# Mutations in a minibinder against haloacid dehalogenase

The starting design is a helical minibinder of 79 residues, modelled against helices and an adjoining loop of a haloacid dehalogenase from Actinomycetes.

Target: MVAMVVAEPSAPRAARAPDRRPRIVLLDVFGTMLQVTVLRSRFVDVGRPEHECDLFFARALRSGIALTLAGPTRPFVLHAREALRSTTGHNLSEEALDHVLDGLHSLPPHADVELALVGLARARIPVYAFGYGSTDGVAAALDRAGLRTYLRGIVSTDDVGVFRPAARAYLSVCRQLHAEPERTAMLSVHSWDVHGALRTGLVGGLATRLEGGVPATIDPPHAHATRLDDLVERLIELPA

Starting design: MTNKELIKLLSKIAQRVFKAIDDDDADAMDFERKKFISLFEYMLKYGDFDDKEKKKMYKIFGKVLERVEKYEKERAARQ

Backbone model:
């Protein structure tokens, strides 16, 4: 007799976090803090059209998420390299792939990020960057962008061992930080990331800059706004 | 962040605007100017600055406006 295991694909649903000001913020890096679209010029450098940049990045994340589901998980850099190879039609030399991927280390910040971090610092809410790849790689990229000094710390997919939006990703970070999930916020431009955090019992904040709105397919965030700094102010306004 | 730290940050971003102007980098100037204005508006809305601090804030603001206006006029004249 086959057991009904239909609930297994969805991690056990945690109770929705109450509408309360978070005590800790986790902040997504690529797309939220750093301008991934600047990488487009590196595609042009190697003879590829700019639009492949956005497709490449979506495919890299999809690959990491899919293998987190299917097993086994791989380091982000491998997912990114293979996504780049396939997106560019297997037509680039290893040197050309290196050139494009090296660009991930020098992305500039979005204009609304520094003010968002100022708001959190004034509210005395510590911020951890939650990035892709190695902790050292994320730290170096944020140092170059001038944002490292605002952060209490950095965590990354390679440290956690699985990709967001898997519940284990958020819970592993909460355990590492000795943080209650219901008082920890995940802030992201990616609706699927915010949804994963919400389903895990975290506070969710969506900056709609990338996607243009709150999709009907996700649980409603505790706060959303077009700009990251406005989103932060809405979160700070929640009851303590 | 303290009020003193916010005023220091405002000055630092103003210097980034000035550097972009000195480099004749209009895109960088626009980027840093947007950040400067957003921070200044935030400080006015949420800050509890005393009179001395406010005078300093407005002095920095005035310098940025003057330099940006001059630069934009010079750039437009080159069109």
């Amino acid at each position: 007799m086959v057991a009904m295991v239909v609930a297994e694909p969805s991690a056990p649903r945690a109770a929705r976090a109450p509408d309360r000001r978070p005590r800790i913020v986790l902040l997504d890096v690529f797309g939220t803090m750093l301008q991934v679209t600047v990488l487009r010029s590196r595609f042009v450098d190697v003879g590829r059209p700019e639009h492949e940049c956005d497709l490449f990045f979506a495919r890299a994340l999809r690959s990491g998420i899919a293998l987190t589901l299917a097993g086994p998980t791989r380091p982000f850099v491998l997912h990114a390299r293979e996504a780049l190879r396939s997106t560019t039609g297997h037509n680039l030399s290893e040197e050309a792939l290196d050139h494009v991927l090296d660009g991930l280390h020098s992305l500039p910040p979005h204009a609304d990020v520094e003010l968002a971090l100022v708001g959190l610092a004034r509210a005395r809410i510590p911020v951890y960057a939650f990035g892709y790849g190695s902790t050292d790689g994320v730290a170096a990229a944020l140092d170059r962008a001038g944002l490292r000094t605002y952060l209490r710390g950095i965590v990354s997919t390679d440290d956690v061992g699985v990709f967001r939006p898997a519940a284990r990703a958020y819970l592993s970070v909460c355990r590492q930080l000795h943080a209650e999930p219901e008082r920890t916020a995940m802030l992201s431009v990616h609706s699927w990331d915010v949804h994963g955090a919400l389903r895990t019992g975290l506070v969710g904040g969506l900056a709609t800059r990338l996607e243009g709105g709150v999709p009907a397919t996700i649980d409603p965030p505790h706060a959303h706004a077009t700009r990251l700094d406005d989103l932060v102010e809405r979160l700070i306004e929640l009851p303590a | 962040m303290t009020n003193k730290e916010l005023i220091k940050l405002l000055s630092k971003i103003a210097q980034r605007v000035f550097k972009a102007i000195d480099d004749d980098d209009a895109d960088a100037m626009d980027f840093e100017r947007k950040k400067f204005i957003s921070l200044f508006e935030y400080m006015l809305k949420y800050g509890d600055f005393d009179d001395k601090e406010k005078k300093k804030m407005y002095k920095i603001f005035g310098k940025v406006l003057e330099r940006v206006e001059k630069y934009e006029k010079e750039r437009a004249a080159r069109q």

The binder's second helix supplies much of the interface. Its F31 rests on the target's P109–A111 loop, K35 pairs with target E114, Y42 lies against target L115 and R122, and Y46 meets target E233. Binder M1, L6 and R16 add contacts from the N-terminus and first helix. All structures and outcomes here are computed predictions, untested by experiment.

Each variant is built on and compared with the template, the best design so far.

## K35→V + Y46→K

Binder K35 contacts target A111 and forms a salt bridge with E114, while Y46 leans on target E233. The double mutant is predicted to bind far less well than the template. It has no reliable pose, and either mutation could be responsible.

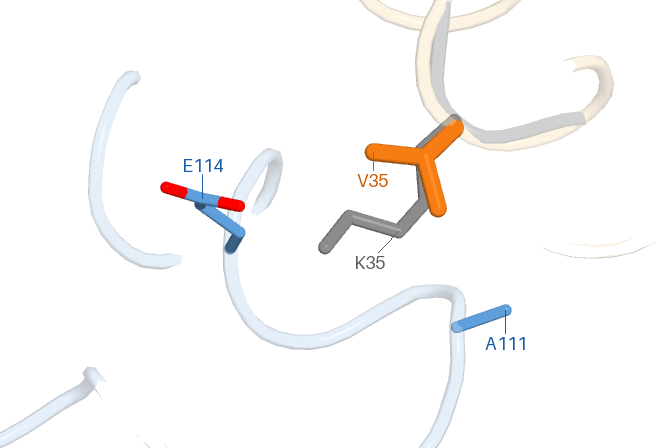
K35→V is overlaid on the template's pose near target A111 and E114, with the old side chain gray, the new one orange and target residues blue. Dashes in these pictures mark polar contacts in a single prediction; some don't hold up in repeat predictions, and the text doesn't count them.

## K35→V + E69→A

The same K35 mutation accompanies one at E69, a third-helix residue without lasting target contact. Predicted affinity sinks far below the template's. No dependable pose emerges, and suspicion falls on the shared valine, which cannot pair with target E114.

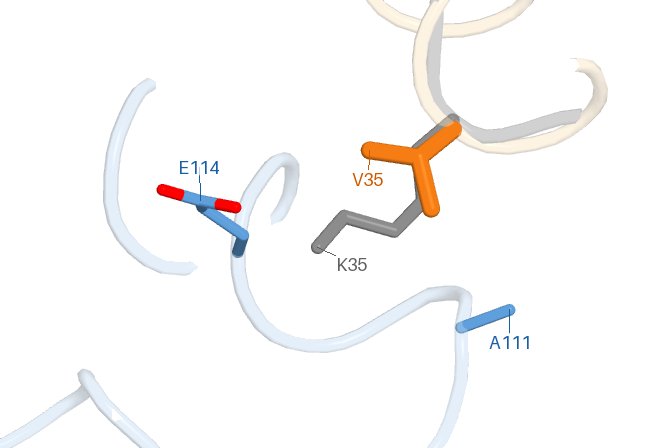
K35→V is overlaid on the template's pose beside target A111 and E114.

## I13→N + L39→V

Binder I13, in the first helix, grazes target E114, and L39, in the second, grazes target L115. The pair seems to hurt modelled binding severely. Placement is uncertain, and such marginal contacts do not explain the loss; these hydrophobic residues may support the binder's own fold.

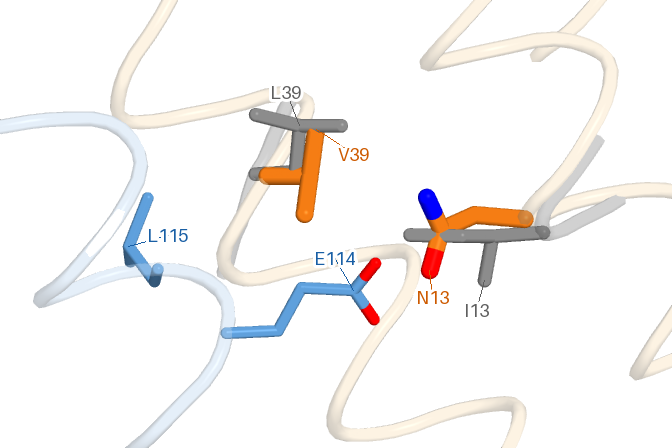
I13→N and L39→V are overlaid on the template's pose near target E114 and L115.

## M1→Q + F31→Q

Binder M1 touches target V118 and A121 and hydrogen-bonds to R122 through its backbone, while F31 covers the target's P109–A111 loop. The variant is expected to bind much more loosely than the template. Its pose is unresolved, plausibly because polar glutamine replaces hydrophobic packing poorly at one or both sites.

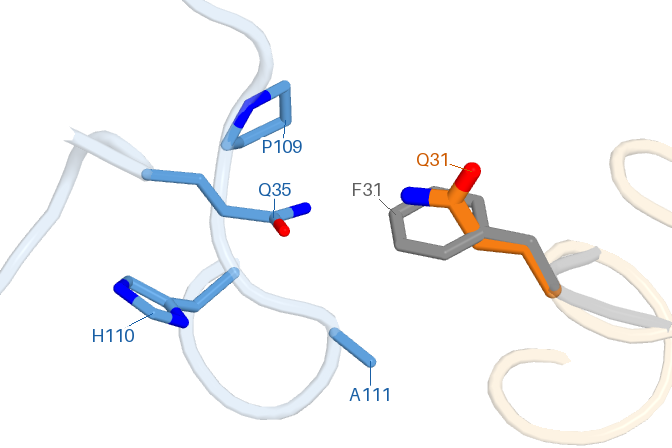
F31→Q is overlaid on the template's pose near target Q35, P109, H110 and A111.

## N3→D + Y42→F

Binder N3, in the first helix, only brushes target R122, while Y42 lies against target L115 and R122. Computed affinity comes out about even, and the template stays. D3 gains a salt bridge to target R122, and F42 keeps the ring's contacts while adding target G119. The effects may be small or may cancel.

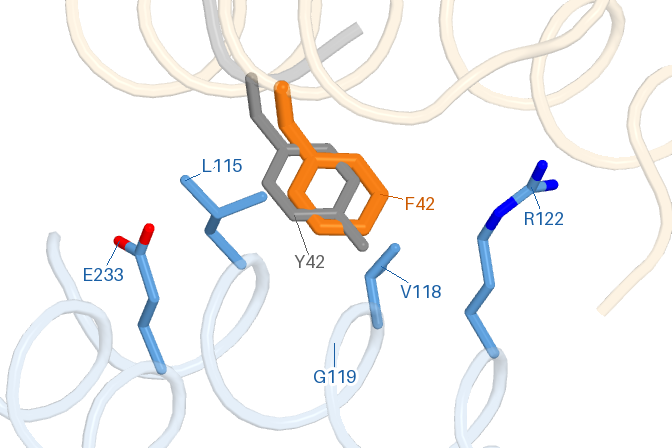
Y42→F appears among target L115, V118, G119, R122 and E233.

## K35→M + Y42→S

These mutations replace the lysine paired with target E114 and the ring lying on target L115 and R122. They make predicted binding much weaker. No credible pose remains; methionine's lack of charge, serine's small size, or both could account for this.

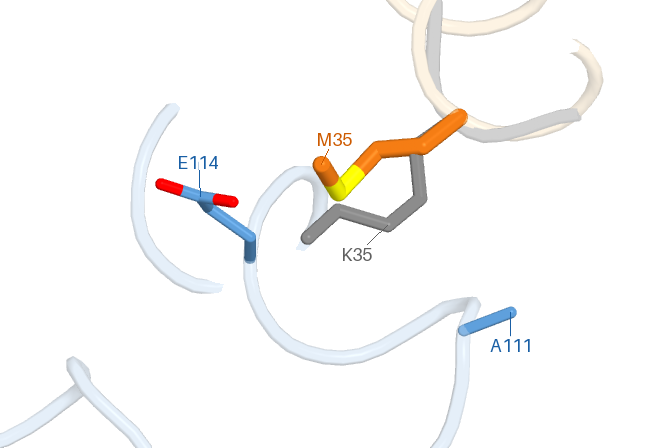
K35→M is overlaid on the template's pose beside target A111 and E114.

## R16→Q + S38→R

Binder R16 forms a salt bridge with target E114, and S38, in the second helix, scarcely reaches target L115 and R227. The binder carrying both mutations is predicted to outperform the template, and takes its place.

R38 bridges to target D229 and D230 and lies against R227 despite their like charges. Q16 has no stable contact. Elsewhere, binder Y42 gains a hydrogen bond to target R122, while M1 and K35 lose packing against target A121 and E114, respectively. The new salt bridges probably outweigh these losses, although neither mutation is tested alone.

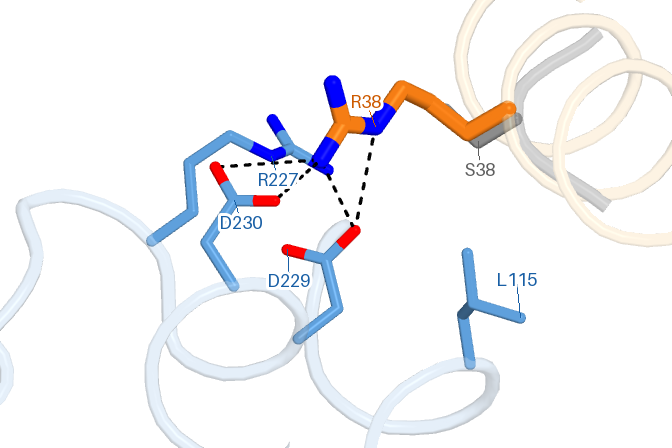
S38→R appears with target L115, R227, D229 and D230.

## N3→D + Y46→H

Binder N3 sits at the edge of target R122, and Y46 rests on target E233. Predicted affinity rises far above the template's, so both mutations are carried forward.

D3 forms a salt bridge with target R122, and H46 adds a hydrogen bond to target E233 while still packing against it. Each gives a charged target residue a complementary partner. The earlier even result with N3→D hints that histidine matters, but that variant had a different template and companion mutation.

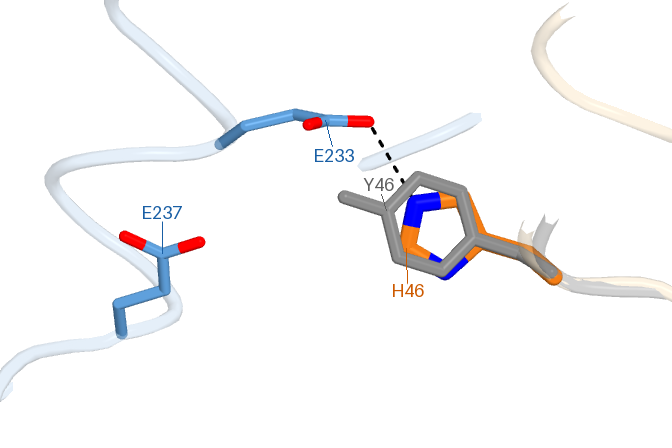
Y46→H appears beside target E233 and E237.

## K35→V + E53→D

Binder K35 still touches target A111 and pairs with E114, whereas E53, in the third helix, has no persistent contact. The mutations seem to damage modelled binding badly. The binder cannot be placed confidently, suggesting that the newer contacts do not make the lysine dispensable.

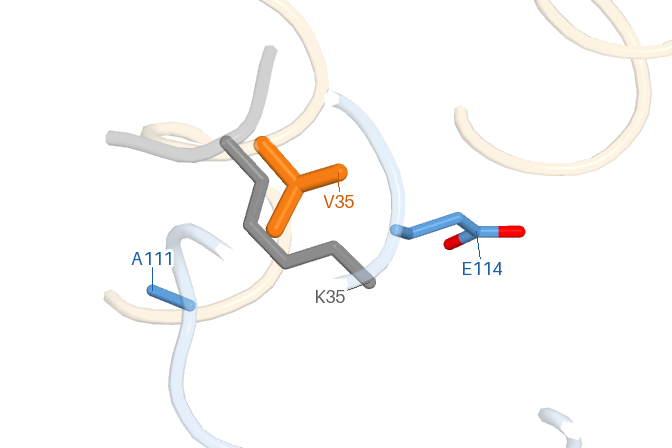
K35→V appears near target A111 and E114.

## F31→H + K35→V

In this template, F31 rests on target H110 and A111, near K35's salt bridge to target E114. The variant is expected to bind more loosely. H31 and V35 each touch only target A111, so the lost packing and charge pairing may both contribute. The contacts do not explain why the decline is milder than in the earlier K35→V variants.

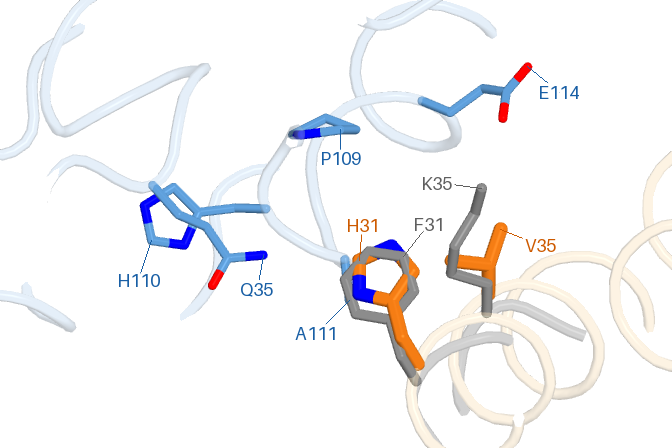
F31→H and K35→V appear with target Q35, P109, H110, A111 and E114.

## D3→L + L9→F

Binder D3 pairs with target R122, and L9, also in the first helix, skims target E114, V118 and Y150. Computed affinity comes out far behind the template's. With no trustworthy pose, the cause is uncertain: leucine removes a charge pair, and phenylalanine may crowd its surroundings.

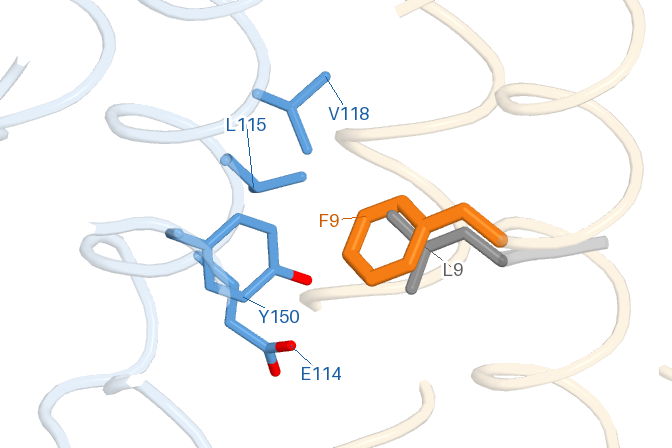
L9→F appears near target E114, L115, V118 and Y150.

## F31→H + Y42→F

Binder F31 covers target H110 and A111, while Y42 contacts target L115 and R122, hydrogen-bonding to the latter. The mutations make predicted binding weaker. H31 loses target H110, and F42 gains target V118 and G119 but gives up the hydrogen bond. The extra nonpolar contact apparently fails to compensate.

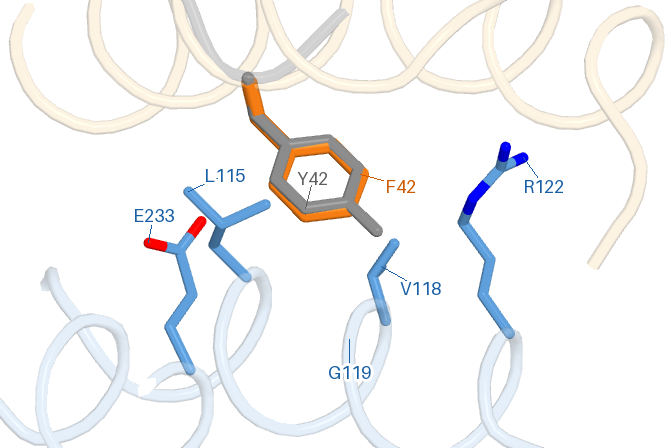
Y42→F appears with target L115, V118, G119, R122 and E233.

## K35→V + Y42→F

Binder K35 supplies a salt bridge to target E114, and Y42 a hydrogen bond to target R122. This variant is predicted to underperform the template by a wide margin. It finds no convincing pose, perhaps because neither new side chain can make those polar interactions.

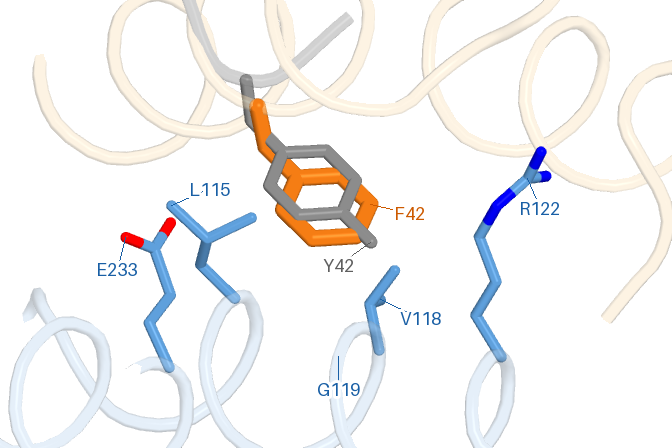
Y42→F is drawn near target L115, V118, G119, R122 and E233.

## T2→V + K45→R

Binder T2, in the N-terminal loop, lightly touches target R122, and K45, in the second helix, forms a salt bridge with target E233. Predicted affinity falls below the template's. V2 and R45 preserve those contacts, which leaves the decline unexplained.

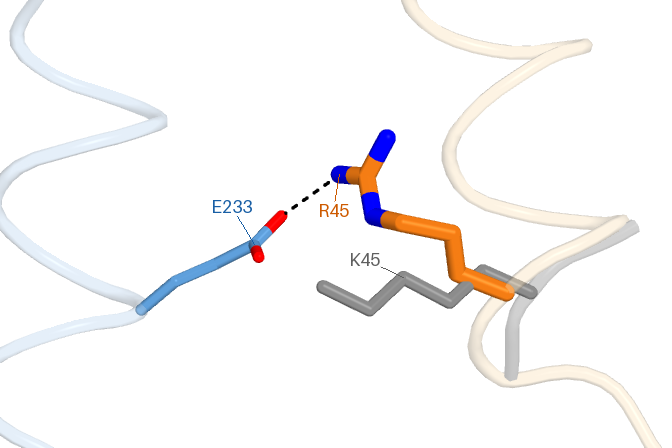
K45→R appears beside target E233.

## L6→S + F31→L

Binder L6 lies against target R122, and F31 against target H110 and A111. The pair seems to impair modelled binding greatly. The binder adopts a different pose in which neither new residue holds a contact, suggesting that the smaller side chains leave one or both patches unsupported.

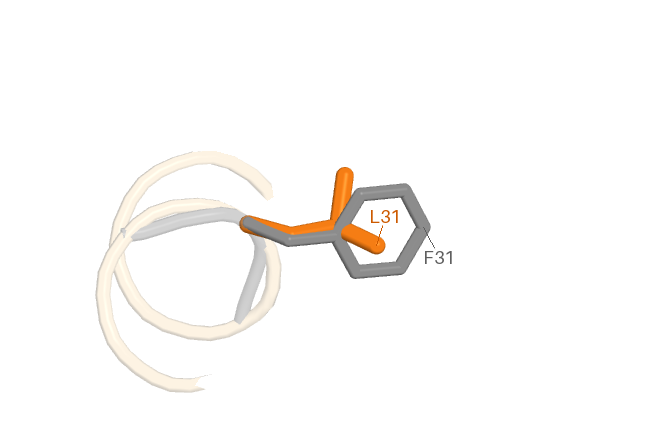
F31→L is shown with the template laid onto the new pose, where no target residue is close enough to draw.

## T2→Q + K35→H

Binder T2 brushes target R122, while K35 touches target A111 and pairs with E114. The variant is expected to bind much more loosely than the template. Q2 remains marginal, H35 packs against and hydrogen-bonds to target E114, and binder K12 picks up a salt bridge to that glutamate. A shorter, mostly neutral histidine appears to be a poor substitute for lysine even so.

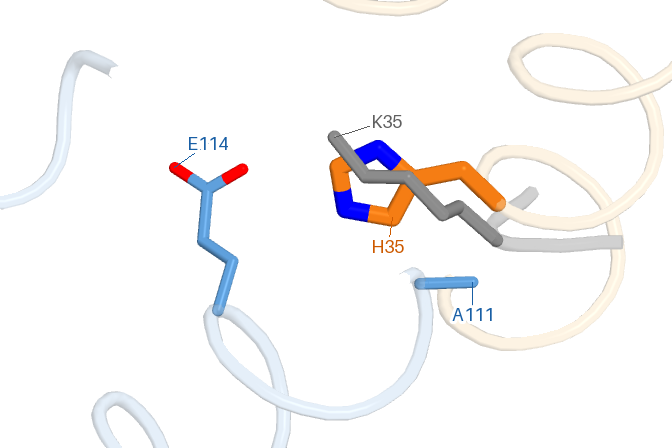
K35→H appears with target A111 and E114.

## R16→Q + S38→R + N3→D + Y46→H

The best design overall carries these four mutations. It is predicted to bind far better than the starting design, with a confidently modelled interface.

Final design: MTDKELIKLLSKIAQQVFKAIDDDDADAMDFERKKFIRLFEYMLKHGDFDDKEKKKMYKIFGKVLERVEKYEKERAARQ

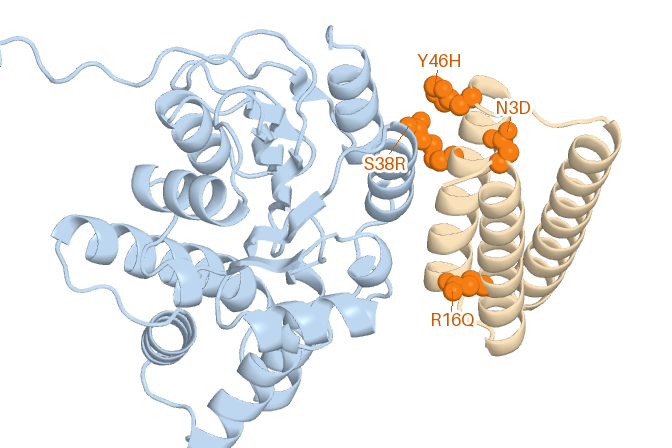
The final complex shows the target in pale blue and the binder in pale orange, with side chains changed from the start as orange spheres.

Against this target, the predictions favor complementary charges around aromatic packing. On the binder's second helix, that means lysine at 35 for target E114, arginine at 38 for target D229 and D230, and lysine at 45 with histidine at 46 for target E233. They favor phenylalanine at 31 against target H110 and A111, and tyrosine at 42 against target L115 and R122. That arginine is also met by binder D3, L6 and the backbone of M1, a residue that packs against target V118 and Y150.

Because mutations come in pairs, individual contributions remain inferences. The clearest changes to avoid are replacements of binder K35 or F31, since every variant containing one lowers predicted binding. The predictions also counsel against shrinking L6 or Y42, removing the charge of D3, or assuming that L9, I13 and L39 are free to change because they make little target contact.